Researcher: The target is an HTH araC/xylS-type domain-containing protein from an Opitutae bacterium: MVGIIGTVRPYGDGELKWERDDEIGRAVSFIRKNFRKELAIADLIKVSRLNHRKLHRGFVELFGVAPMQFITRTRIEAACDDLLTTSKKLSDIAKENGFYDQSSFTQHFRRQMGITPLKYRKQKGFNYLNYFI

The starting nanobody, numbered sequentially, is: EVQLVESGGGLVQAGGSLRLFCAASGFNIIGYSMAWLRQAPGKRREWVALIRFTGTTRYADSVKDRFTISRDNAKNTVSLQMNSLKPEDTAIYFCARVFPDKIDLWGQGTQVTVSS

Here is the predicted structure of the unmutated complex.
């Protein structure tokens, strides 16, 4: 189950229910569409029409992370899907999901996931979701 | 203040359908991945379905093509449509918030019982 981009059926058949005039919502939508590309805070400021301070505050208040951390999280989640559903090389997965190189990808992945991308792939990933507290 | 509340569980005959709902309060689901897990009596809790912030979904092999996870960001809810139910689907079903693949918030669960 990979790349069902625009799984947008949750609202009245086929459209994502998102408040497009919501400043943080516009930034989140922009990230959703563009996280695989180079993204700068300036892009988010432009689409949200918030200044840097308000944008940062909004992301921390709503999501607990700064905007660039949110982007990295999104990239890691997409990479998880690629690791589990394809046989692509780690270097290709890194580039395709917006990381500078494999080394940067591995470092971010380990920081977020607690294990390397290769181990995540070998374990079929879902071992973490089967943990019970 | 931050919580997930499941509903829609109940007793249903094998072959039947049921739709579970998960209402989030105290946070906005739009920035999170969300999941359904289940725990049958005497068994470990297992994942059932995942819907990513980006909309991508994943399913356990045992429920693939029978269950559909969806999210309604405007209502701040996640749902699980369960079709072609089997007795082995009997369990307490839990909604969870995921970040990225680590669960950091659980609901209390809703019981689903499938009679033969």
């Amino acid at each position: 189950m990979v790349g069902i981009i625009g799984t947008v059926r949750p609202y009245g058949d086929g459209e994502l229910k998102w408040e497009r005039d919501d400043e943080i919502g516009r930034a989140v939508s922009f990230i959703r569409k563009n996280f695989r590309k180079e993204l700068a805070i300036a892009d988010l400021i432009k689409v949200s029409r918030l200044n840097h301070r308000k944008l940062h505050r909004g992301f921390v208040e709503l999501f607990g992370v700064a905007p660039m951390q949110f982007i990295t999280r999104t990239r890691i989640e997409a990479a998880c899907d690629d690791l589990l559903t394809t046989s692509k090389k780690l270097s290709d997965i890194a580039k395709e999901n917006g990381f500078y190189d494999q080394s940067s990808f591995t470092q971010h992945f380990r920081r977020q996931m607690g294990i390397t991308p290769l181990k995540y792939r070998k374990q079929k990933g879902f071992n973490y979701l089967n943990y019970f507290i | 203040e931050v919580q997930l509340v499941e509903s829609g569980g109940g007793l249903v005959q094998a072959g039947g359908s049921l739709r579970l709902f998960c209402a989030a309060s105290g946070f906005n689901i739009i920035g999170y991945s969300m999941a359904w897990l289940r725990q049958a009596p005497g068994k470990r809790r297992e994942w059932v379905a995942l819907i990513r912030f980006t909309g991508t979904t994943r399913y356990a092999d045992s429920v693939k093509d029978r269950f559909t996870i969806s999210r309604d960001n405007a209502k701040n809810t996640v749902s699980l449509q369960m079709n072609s139910l089997k007795p082995e689907d009997t369990a307490i079903y839990f909604c969870a918030r995921v970040f990225p693949d680590k669960i950091d918030l659980w609901g209390q669960g809703t019981q689903v019982t499938v009679s033969s």

Modeller: All structures and effects on binding here are computed, and none is measured.

Researcher: The first step pairs Thr56Val in the binder's CDR2 with Pro100Glu in CDR3. Thr56 grazes the target's Asp81, while Pro100 rests on its Arg73, Glu77 and Met113. Does predicted binding weaken or strengthen?

Modeller: It weakens. The binder shifts, and Glu100 keeps only the target's Arg73. Replacing a ring with an acid near Glu77 may be costly, though Val56 could contribute. The starting design remains the template.

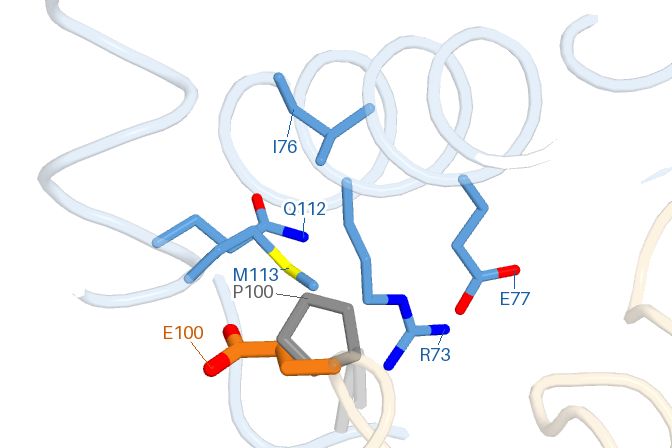
Pro100Glu near the target's Arg73, Glu77 and Met113, with the old side chain gray, the new one orange and target residues blue. Here and below, any dashes link polar atoms that lie close in one sampled model; the description keeps to bonds found in a majority of the models.

Researcher: Next come Ile30Asp in CDR1 and Val98Thr in CDR3. Ile30 lies against the target's Trp18 and Phe63, and Val98 brushes its Glu77. Is the pair expected to enhance or reduce affinity?

Modeller: It is expected to enhance it greatly, and both mutations enter the template. The binder repositions and Asp30 forms a salt bridge with the target's Arg32, while Thr98 stays marginal. That charge pairing is a plausible cause, but this step cannot separate the two mutations.

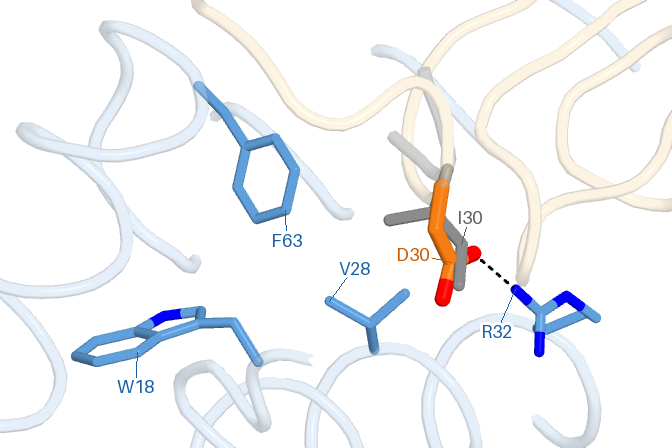
Ile30Asp with the target's Trp18, Val28, Arg32 and Phe63.

Researcher: Characterise the predicted outcome of Asp30Ile with Arg58Lys. Asp30 has that salt bridge, and Arg58, in CDR2, skims the target's Asp81 and Leu84.

Modeller: Severely impaired binding, so the template stays. Ile30 settles on the target's Leu62 and Phe63, Lys58 hardly reaches Asp81, and the binder's Tyr32 loses its hold on Leu62 and Phe63. Losing the salt bridge probably hurts, but Lys58 may too.

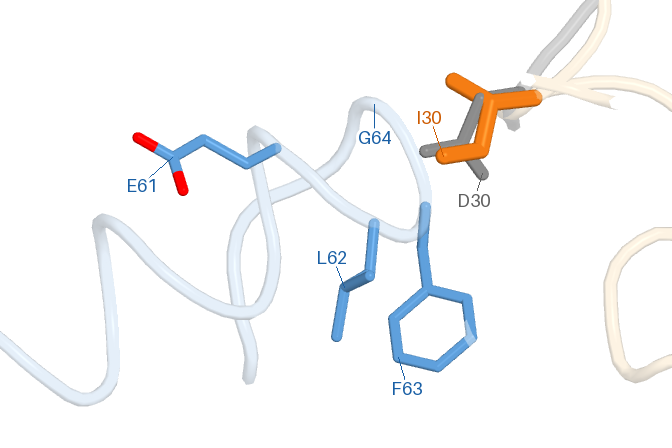
Asp30Ile near the target's Leu62 and Phe63, with the old binder laid onto the new pose.

Researcher: Say we introduce Asn28Glu in CDR1 and Phe53Glu in CDR2. Asn28 just reaches the target's Arg20, and Phe53 nestles among its Val28, Arg32, Phe70 and Thr74. Predicted gain, loss or no real change?

Modeller: A large loss, and neither is kept. Glu28 meets the target's Leu62. Glu53 pairs with Arg32 and hydrogen-bonds to Thr74, but sits near the negative Glu77. Those polar contacts seem a poor substitute for a ring in a largely hydrophobic pocket, although Glu28's share is unknown.

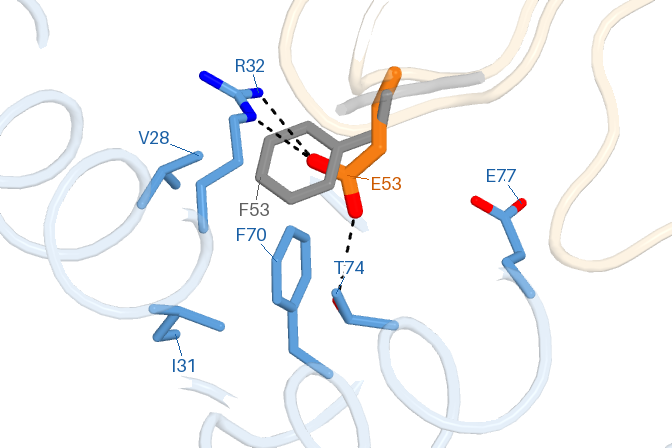
Phe53Glu among the target's Val28, Arg32, Phe70, Thr74 and Glu77.

Researcher: Arg52, in CDR2, forms salt bridges with the target's Glu77 and Asp81. With Arg52Tyr, would the modelled complex be more or less stable?

Modeller: Much less stable, so the template keeps Arg52. Tyr52 lies on the target's Glu77 and Cys80 without either bridge. The binder's Phe53 slips off Val28 and Phe70, and its Thr54 leaves Phe35. In this setting, tyrosine appears to unseat its neighbours.

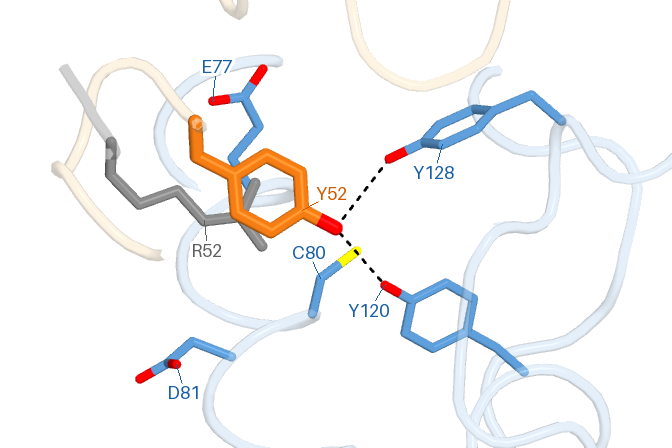
Arg52Tyr beside the target's Glu77, Cys80 and Asp81.

Researcher: Does Asp30Val alone, replacing the partner of the target's Arg32, weaken or strengthen predicted binding?

Modeller: It weakens it, and Asp30 stays. Val30 makes only glancing contact with the target's Val28, and the binder's Pro100 comes away from Arg73. This single change supports the inference that an acid suits position 30 better than a hydrophobic group.

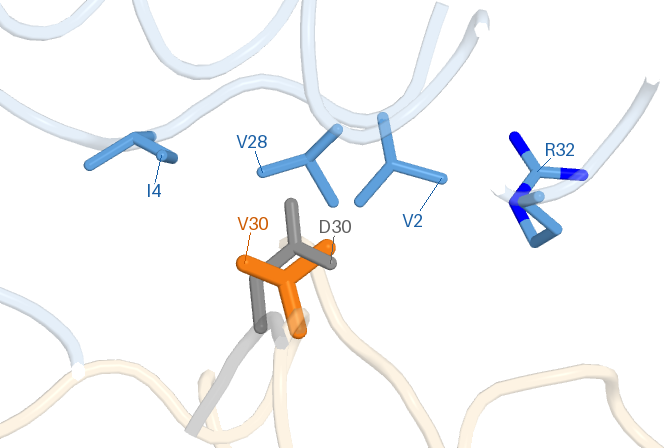
Asp30Val with the target's Val28 and Arg32.

Researcher: Thr54, in CDR2, touches the target's Arg32 and Phe35. Is Thr54Phe expected to be affinity-enhancing or affinity-reducing?

Modeller: Expected to be enhancing, and it joins the template. Phe54 spans the target's Phe35, Thr74, Glu77 and Ala78, and as the binder moves, its Thr56 gains a hydrogen bond to Asp81. The ring probably covers surface that threonine is too small to reach.

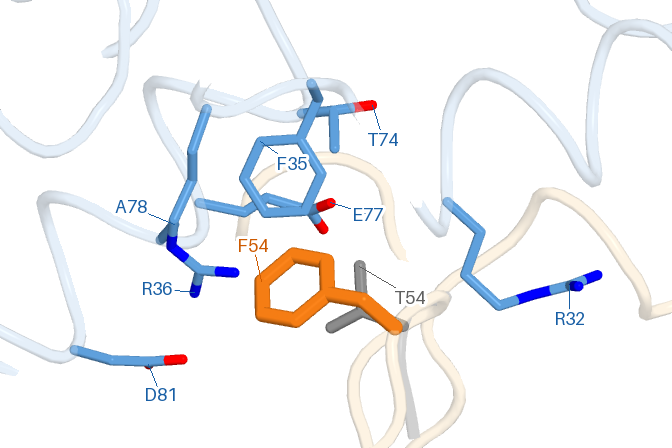
Thr54Phe with the target's Phe35, Thr74, Glu77 and Ala78.

Researcher: In CDR3, Phe99 contacts the target's Phe70, Arg73 and Glu77, and Pro100 its Glu77 and Met113. How would you characterise the prediction for Phe99Val with Pro100Phe?

Modeller: Essentially unchanged binding, so the template stands. Val99 retains only the target's Arg73, while Phe100 spreads over Arg73, Ile76, Glu77, Gln112 and Met113, its backbone hydrogen-bonding to Glu77. Bulk added at one position may offset bulk removed next door.

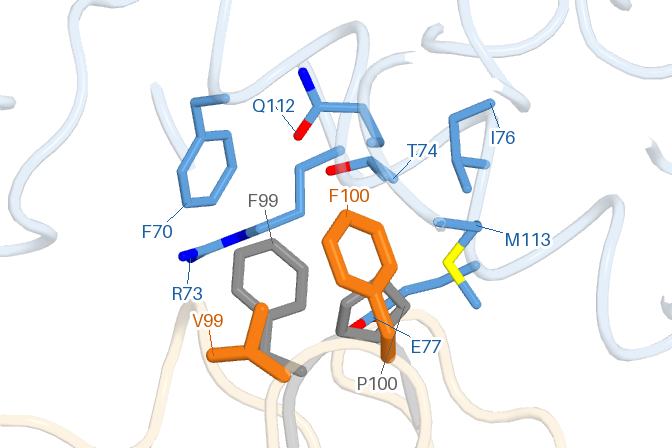
Pro100Phe and Phe99Val with the target's Phe70, Arg73, Ile76, Glu77 and Met113.

Researcher: Suppose we make Asn28Asp and, in CDR2, Tyr59Leu. Asn28 now has no consistent partner, and Tyr59 grazes the target's Phe126. Does the model give a gain, a loss or no real change?

Modeller: No real change, and neither is carried forward. Asp28 makes a salt bridge with the target's Arg20, while Leu59 remains peripheral. An exposed charge pair may add little because water competes for both partners.

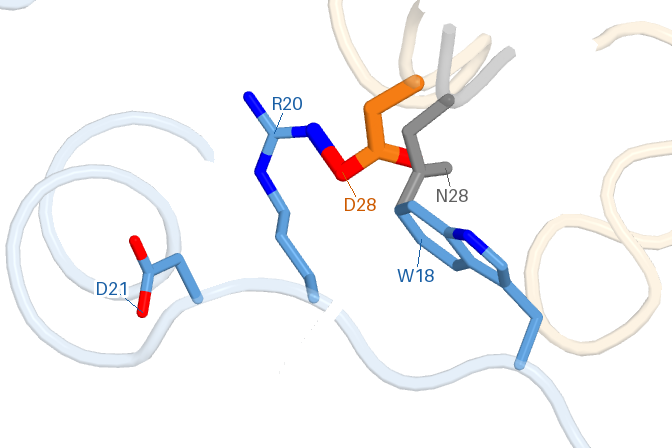
Asn28Asp near the target's Trp18, Arg20 and Asp21.

Researcher: Arg52 still bridges the target's Glu77 and Asp81. If Arg52Tyr goes into the template that now carries Phe54, is the predicted complex more or less stable?

Modeller: About equally stable, so Arg52 remains. This time Tyr52 lies against the target's Asp81 and hydrogen-bonds to it, and the binder's Arg58 reaches Thr85. Only position 54 differs from the earlier attempt, suggesting that Phe54 steadies the loop enough to accommodate tyrosine.

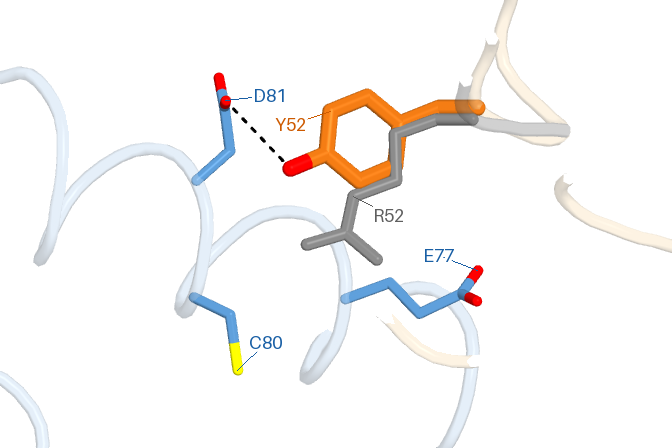
Arg52Tyr with the target's Glu77, Cys80 and Asp81.

Researcher: What about Arg52His with Phe54Arg? Arg52 holds the same target acids, and Phe54 covers Phe35, Thr74, Glu77 and Ala78. Is binding predicted to weaken or strengthen?

Modeller: It weakens sharply, and both are dropped. His52 hydrogen-bonds to the backbone of the target's Glu77. Arg54 bridges to Asp81 and Asp82, but leaves Phe35 and approaches the positive Arg36. Lost aromatic packing and charge repulsion may both matter, as may the histidine.

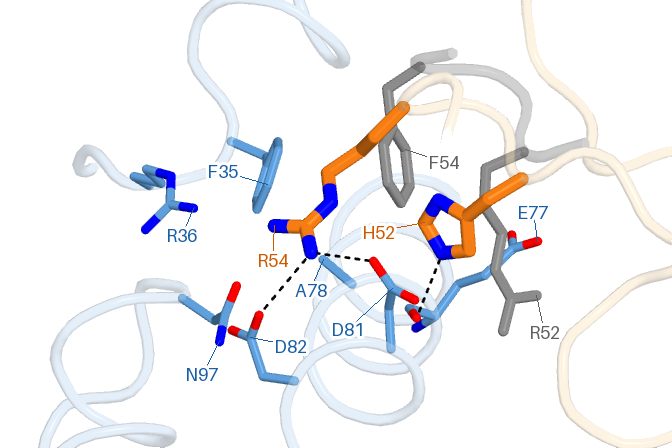
Phe54Arg and Arg52His with the target's Phe35, Arg36, Glu77, Asp81 and Asp82.

Researcher: Leu50, in CDR2, leans on the target's Phe126. Should we expect Leu50Phe to enhance or reduce affinity?

Modeller: It is expected to reduce it, so Leu50 stays. Phe50 meets the target's Leu129 instead, and the binder's Thr56 loses its hydrogen bond to Asp81. The larger ring may disturb the fit nearby.

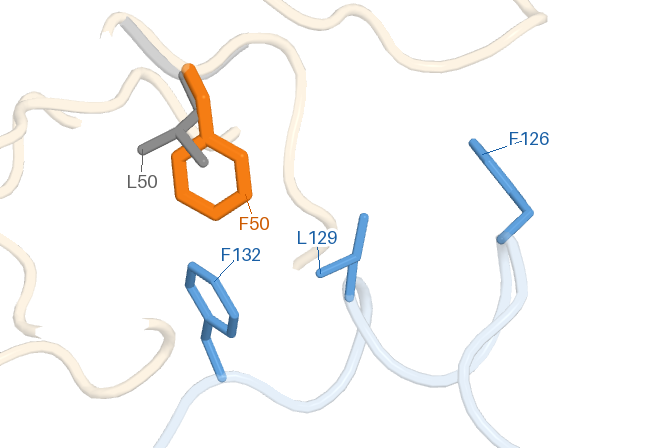
Leu50Phe near the target's Phe126, Leu129 and Phe132.

Researcher: Characterise the computed outcome of Phe53Leu. Phe53 occupies the pocket formed by the target's Val28, Arg32, Phe70 and Thr74.

Modeller: Greatly impaired binding, and the template is unchanged. Of those target residues, Leu53 keeps only Phe70. The binder shifts, losing the salt bridge from its Asp30 and the contacts from its Tyr32 to Leu62 and Phe63. Hydrophobicity alone seems insufficient without the ring's size and shape.

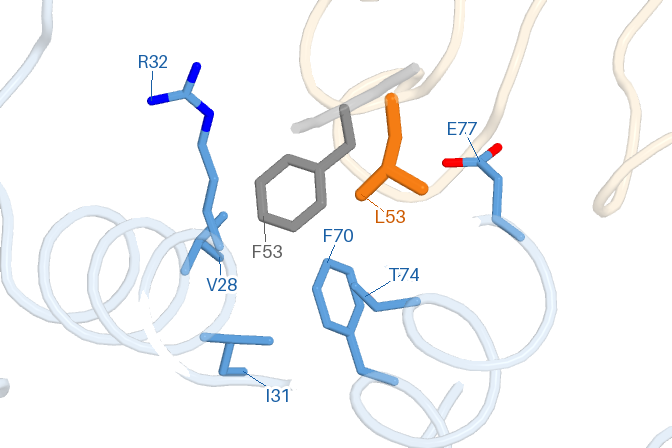
Phe53Leu among the target's Val28, Arg32, Phe70 and Thr74.

Researcher: Say we combine Asn28Gln with Arg52Tyr. Asn28 lacks a regular contact, and Arg52 pairs with the target's Glu77 and Asp81. Predicted gain, loss or no real change?

Modeller: A gain, and both enter the template. Tyr52 lies across the target's Glu77 and Asp81, hydrogen-bonding to the latter. The binder's Asp30 trades its salt bridge with Arg32 for a backbone hydrogen bond. Since Tyr52 alone is neutral in this setting, Gln28 appears to matter, but its faint contact with the target's Arg20 doesn't explain why.

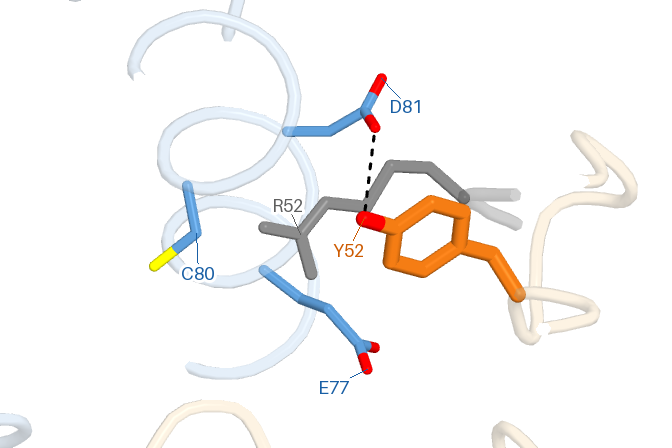
Arg52Tyr alongside the target's Glu77, Cys80 and Asp81.

Researcher: Arg58 now forms a salt bridge with the target's Asp81 and rests on its Thr85. Would Arg58Lys make the modelled complex more or less stable?

Modeller: Much less stable, so Arg58 is retained. Lys58 keeps the bridge but loses the target's Thr85, and the binder's Pro100 leaves Met113. Arginine's broad, flat tip may hold the pose in a way that charge alone cannot.

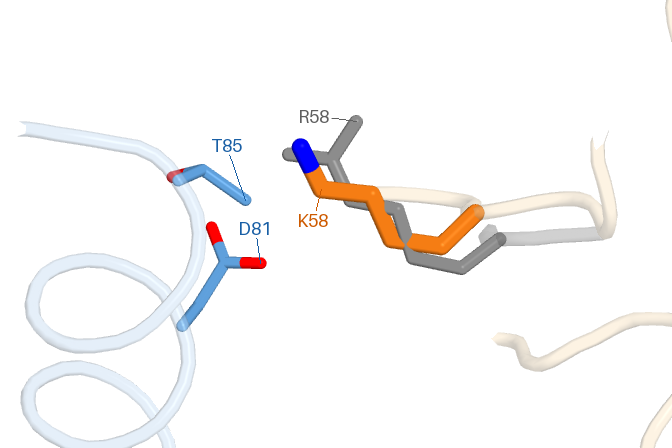
Arg58Lys with the target's Asp81 and Thr85.

Researcher: Which design comes out best overall?

Modeller: The template carrying Asn28Gln, Ile30Asp, Arg52Tyr, Thr54Phe and Val98Thr. It is predicted to bind far better than the start, with a confidently modelled interface: EVQLVESGGGLVQAGGSLRLFCAASGFQIDGYSMAWLRQAPGKRREWVALIYFFGTTRYADSVKDRFTISRDNAKNTVSLQMNSLKPEDTAIYFCARTFPDKIDLWGQGTQVTVSS

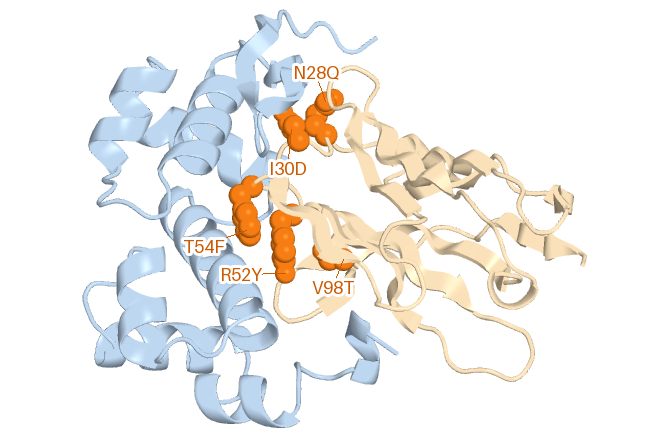
The final complex, with the target pale blue, the binder pale orange and side chains that differ from the start as orange spheres.

Researcher: What does this target want from a binder?

Modeller: The predictions favor an aromatic core in CDR2. The binder's Phe53 fills the pocket of the target's Val28, Ile31, Arg32, Phe70 and Thr74, and Phe54 covers Phe35, Glu77 and Ala78. Position 52 needs a partner for the target's Asp81: arginine serves, as does tyrosine once Phe54 is present, and tyrosine does best alongside Gln28. Position 58 favors arginine, against the target's Asp81 and Thr85.

In CDR1 they favor an acid at position 30, which ends up paired with the target's Arg20 while its backbone bonds to Arg32. The binder's Tyr32 and Ser33 also hold the target's Leu62, Phe63 and Glu77, though neither is varied. In CDR3, nonpolar residues at 99 and 100 cover the patch from the target's Arg73 to Met113.

They argue against valine at 30, phenylalanine at 50, leucine at 53 and lysine at 58. With less certainty, because those mutations come in pairs, they also disfavor isoleucine at 30 and charges at 53, 54 or 100, even where a new salt bridge forms.